The starting design is a 76-residue minibinder that lays its second and third helices against a mostly helical patch of OLC1v1025066C3, a protein from the Rubiaceae.

Target sequence: MDKRLYDAAIRGDSAVLSQLLEEDPYLFDRTYLNCDDMFNLLHISAMLGHEDFAQAILQMNYSASSYDMCFARDRDGRNPVHLAAIHGKLNFLELIRHHDGLMQAALEKADGGGTVLHLCVKHNQLEALKLLLQIFIDGNFVGAKNEDGMNILHLALENNQNQVHSATLPY

Starting binder: SSSSSSSSSSSSSSSQFAEVLKIFLDEQEKRLLLLLRELKKSSSSSSKKSKLKKEIKKLLESYKSILSDVAKSKSQ

Binder F17, V20, L21, I23 and F24 on helix 2, with I66 and V70 on helix 3, cover a hydrophobic surface that includes target L126, V142, L153 and A156. Binder Q16, D69 and S73 add polar contacts. All structures and binding effects here are computed, and none has been checked by experiment.

The first variant combines I23T and L59I. Binder I23 rests against target L126, L129 and K130, while L59 on helix 3 has no lasting target contact. The predicted effect is strongly negative. T23 loses those contacts, the pose shifts, and binder Q16 gives up its hydrogen bonds to target V121 and N124. Threonine is probably too small and polar here, though L59I may contribute.

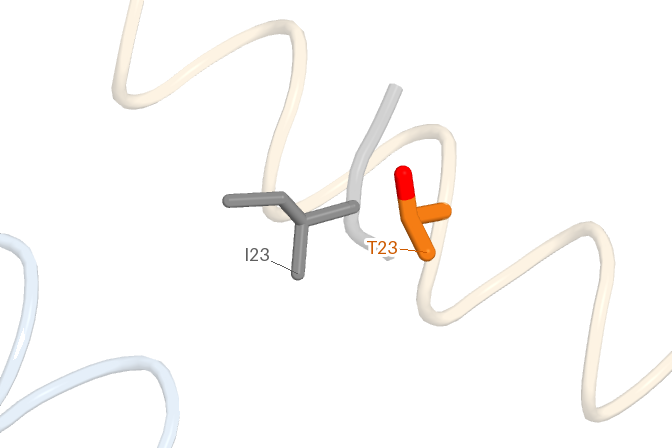
I23T with the old binder laid onto the new pose; close-ups show old side chains in gray, new ones in orange and target residues in blue, though none is near enough here. Here and below, any dashes link polar atoms that lie close in one sampled model; the text goes by what most predictions agree on, which may be fewer bonds.

F17L and E27Q alter helix 2, where F17 touches target L153, A156 and L157, and E27 meets target L133 and Q134. The variant ranks lower than the start. L17 trades L153 for target N160, and Q27 keeps only L133. Either loss of packing could matter.

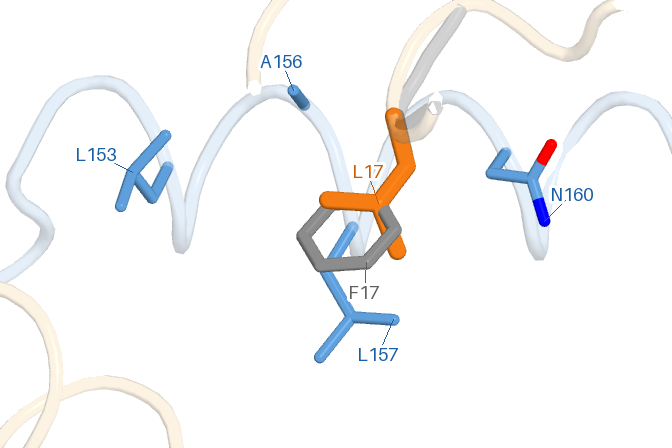
F17L beside target L153, A156, L157 and N160.

R31K comes with I66L. R31 on helix 2 lies against target I137; I66 touches target V142, G143 and L153, with a backbone hydrogen bond to N151. The pair is predicted to be harmful. K31 retains I137, but L66 loses V142 and the hydrogen bond, suggesting that side-chain shape matters at position 66.

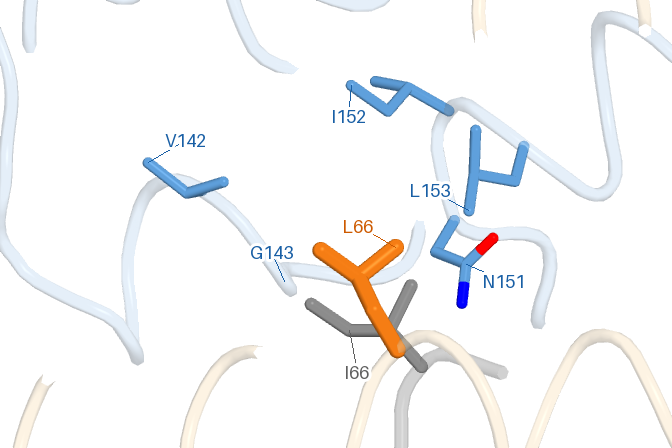
I66L among target V142, G143, N151, I152 and L153.

Next are Q16L and V20M. Q16 hydrogen-bonds to target V121, N124 and N160, and V20 contacts target V121, L129 and A156. This variant comes out behind in the prediction. M20 adds target L126, but L16 merely rests on N124. The lost hydrogen bonds plausibly outweigh the added packing.

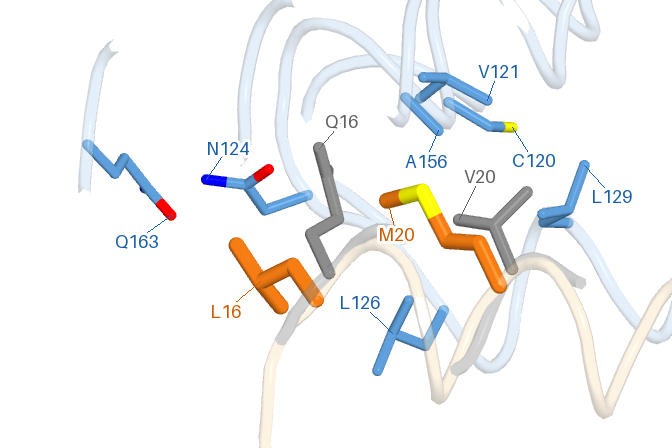
V20M and Q16L near target V121, N124, L126, L129 and A156.

Q16Y, R31H and S43G change that same hydrogen-bonding glutamine, the arginine against target I137, and a loop serine off the interface. The predicted effect is positive, and all three mutations enter the running best. Y16 keeps the bonds to target V121 and N160 and packs against V121, N124, L126, A156, N159 and N160. H31 still meets I137, while binder V20 loses target V121 and L129. Tyrosine's mix of hydrogen bonding and broad packing is a likely explanation, although its share is not isolated.

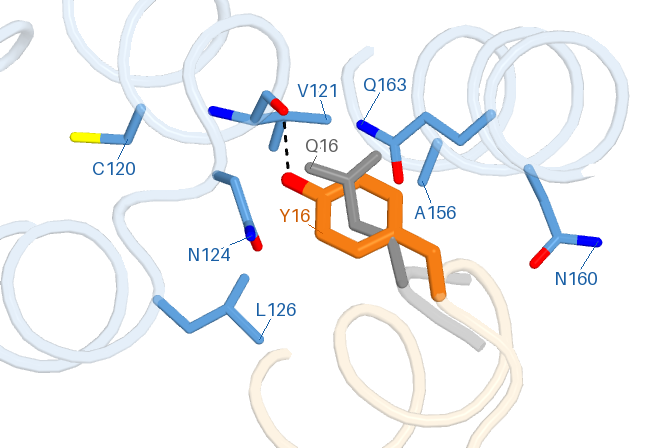
Q16Y with target V121, N124, L126, A156 and N160.

On this new background, E27K and S62M replace the glutamate along target K130, L133 and Q134 and a helix 3 serine touching target G139. By the model, the variant is far less likely to bind, and it cannot be placed reliably. Repulsion from K130 or crowding at G139 could be responsible.

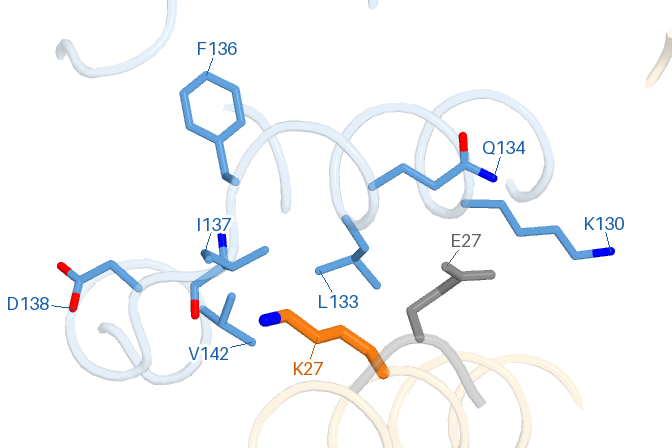
E27K near target K130, L133, Q134 and I137.

L25H on helix 2 and S44G in the loop affect residues without persistent target contacts. The variant ranks higher and becomes the running best. Neither new residue engages the target; binder I66 gains target V142, and binder S62 eases away from target G139. These contacts do not clearly explain the gain.

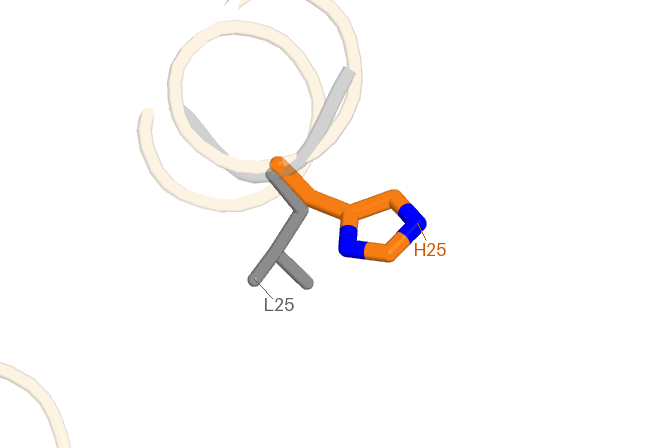
L25H, with no target residue close enough to draw.

S14G and S15G remove serine side chains just before helix 2. S14 has no regular partner, and S15 only grazes target N160. The pair is predicted to be harmless, with no clear gain, so it is not kept. Neither glycine holds a contact, and the serines seem dispensable.

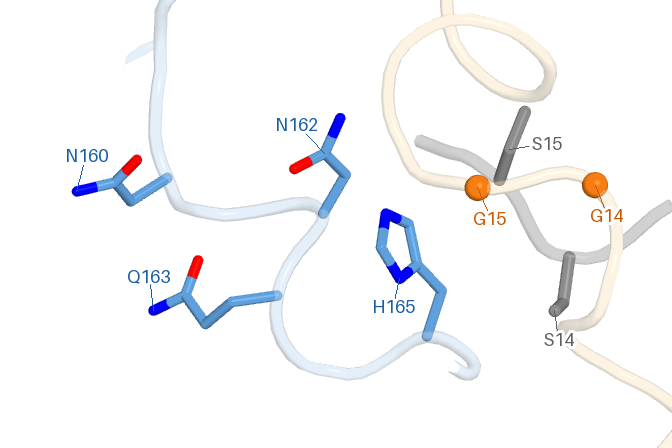
S15G and S14G near target N160, N162, Q163 and H165.

F24M and V70A change residues that share target L153; F24 also touches target V142, and V70 target H154. The variant ranks far below the running best. M24 exchanges V142 for target I152, and A70 loses H154. Together they may leave the surface around L153 poorly filled.

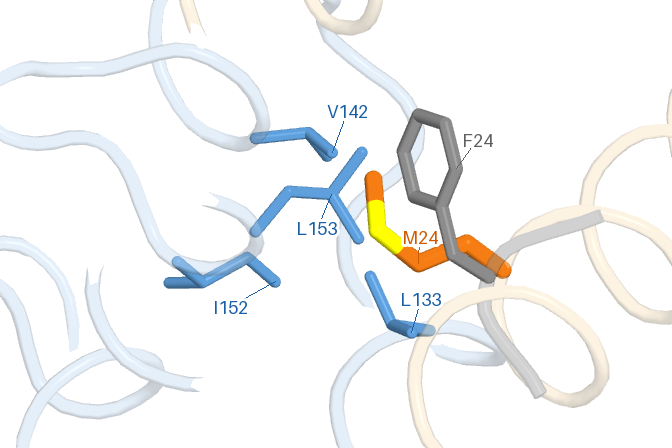
F24M among target L133, V142, I152 and L153.

H31R restores the original residue beside target I137, and S62G trims a serine that just brushes target G139. The predicted effect is negative. R31 keeps I137 and G62 has no stable contact, so the interface offers little explanation. Glycine may destabilize helix 3, or histidine may suit position 31 better.

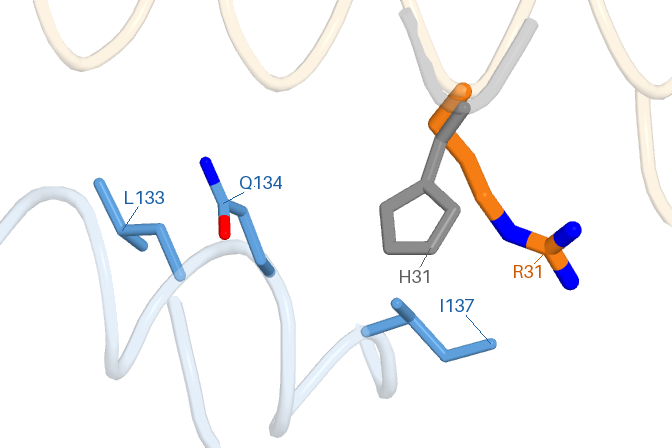
H31R beside target L133, Q134 and I137.

S13Q, S15G and F24M involve a helix 1 serine clear of the target, the serine skimming target N160, and the ring on target V142 and L153. The combination is less likely to bind, by the model. Q13 stays clear and G15 still skims N160, while M24 again swaps V142 for I152, making it the likeliest cause.

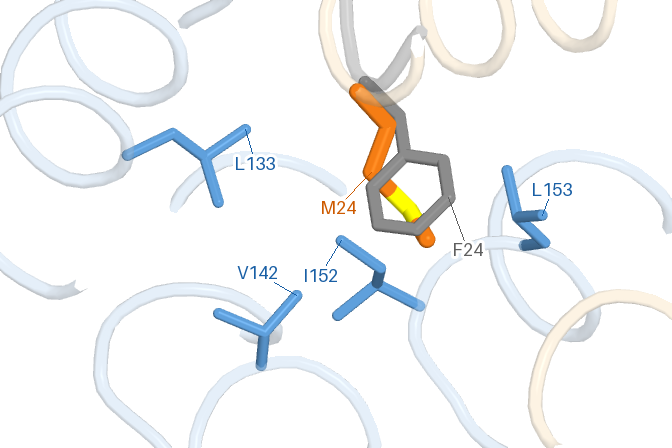
F24M with target L133, V142, I152 and L153.

Another variant carries E27K, S62A and D69I. E27 lies along target K130, L133 and Q134, and S62 is marginally in contact with target G139. D69 forms a salt bridge with target K145 and a backbone hydrogen bond with H154. The prediction puts this variant far behind, with no dependable pose. Removing acidic residues near target lysines probably spoils the charge match.

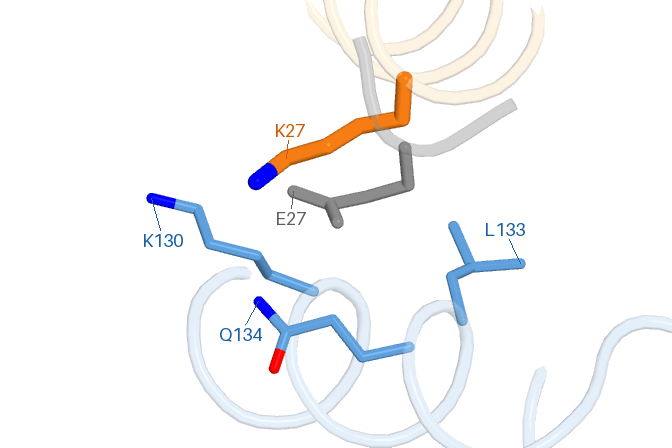
E27K, with the variant laid onto the earlier pose, beside target K130, L133 and Q134.

E27S, D69Q and V70H replace the same two acids and the valine on target L153 and H154. They are predicted to be harmful. S27 keeps only target L133, and H70 only L153. Q69 still touches target K145 and gains a hydrogen bond to N151, which may not repay the lost salt bridge and packing.

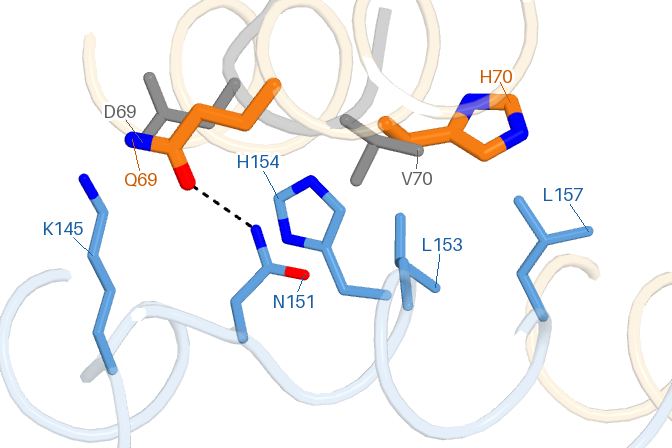
D69Q and V70H near target K145, N151, L153, H154 and L157.

S7V alters a loop residue away from the interface, and S15G the serine at the fringe of target N160. The variant ranks about level with the running best, which stands. V7 finds no partner and G15 stays marginal. A new hydrogen bond from binder E27 to target Q134 brings no evident advantage.

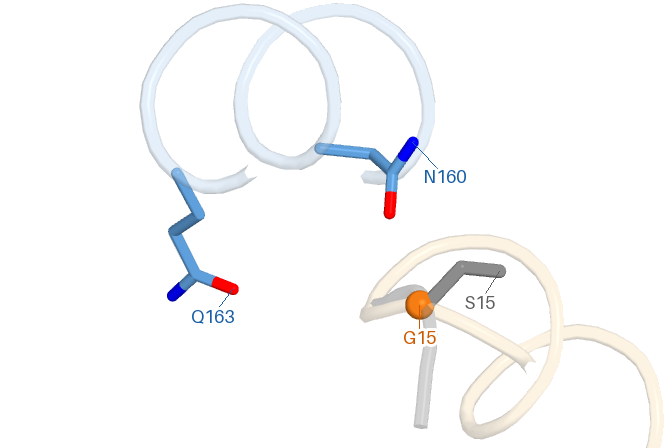
S15G beside target N160 and Q163.

F17V, E27P and I66M span both binding helices. F17 covers target L153, A156, L157 and N160; E27 meets target K130, L133 and Q134; and I66 sits on target V142, G143 and L153. The predicted effect is severely negative, and no trustworthy pose emerges. Proline may break helix 2, while the other mutations could disturb hydrophobic packing.

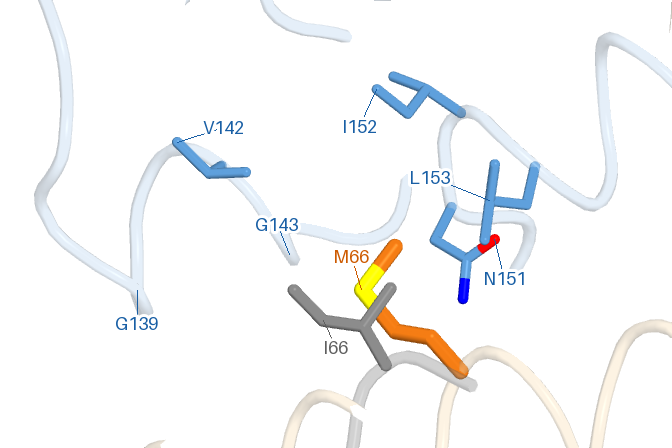
I66M among target V142, G143, N151, I152 and L153.

F24M is paired with S73V, changing the ring on target V142 and L153 and the serine hydrogen-bonded to target H154. The variant ranks lower. V73 touches H154 without the bond, and M24 shifts from V142 to I152. Both changes could carry a cost.

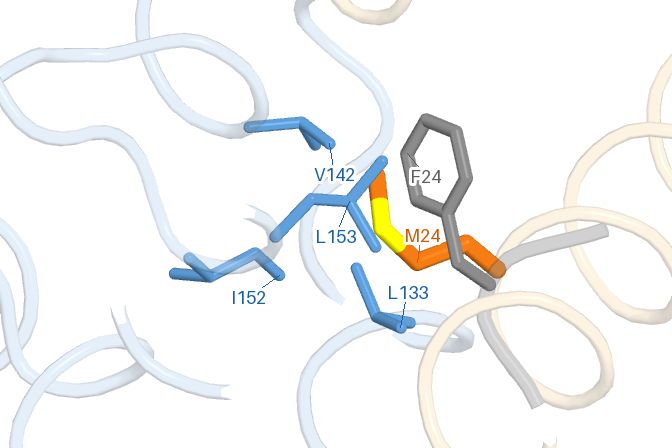
F24M near target L133, V142, I152 and L153.

S15G and F24M now appear on their own, at the light contact with target N160 and the packing against target V142 and L153. The pair comes out behind in the prediction. M24 again leaves V142 for I152, and a new salt bridge from binder K58 to target D138 does not compensate. Since S15G was tolerated in variants that kept F24, the methionine is probably responsible.

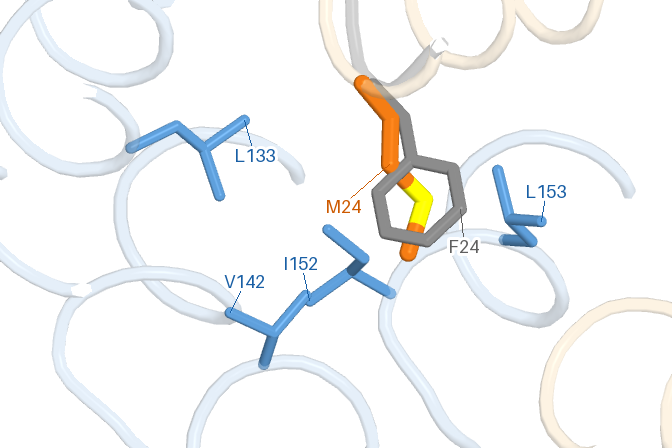
F24M alongside target L133, V142, I152 and L153.

The overall best design carries Q16Y, L25H, R31H, S43G and S44G. It ranks higher than the start, and its interface is predicted with confidence.

Final binder: SSSSSSSSSSSSSSSYFAEVLKIFHDEQEKHLLLLLRELKKSGGSSSKKSKLKKEIKKLLESYKSILSDVAKSKSQ

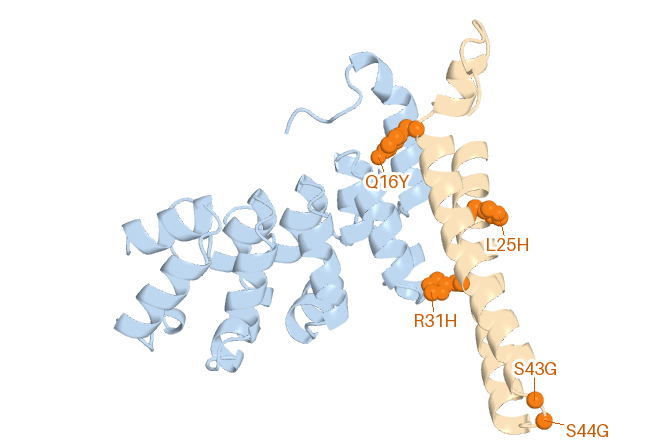
The final complex, with the target pale blue, the binder pale orange and side chains that differ from the start as orange spheres.

The predictions favor a binder that covers the hydrophobic surface around target L126, V142, L153 and A156 and keeps polar contacts at its edges. On helix 2, that means tyrosine at 16 for packing and hydrogen bonding, phenylalanine at 17 and 24, isoleucine at 23, and glutamate at 27 beside target K130. On helix 3, it means the branched hydrophobic I66 and V70, an acid at 69 for target K145, and serine at 73 for target H154. Because mutations came in groups, these preferences are inferred, with the clearest case for F24. The predictions argue against methionine at 24, lysine or proline at 27, smaller side chains in the hydrophobic patch, and purely nonpolar replacements at 16, 69 and 73.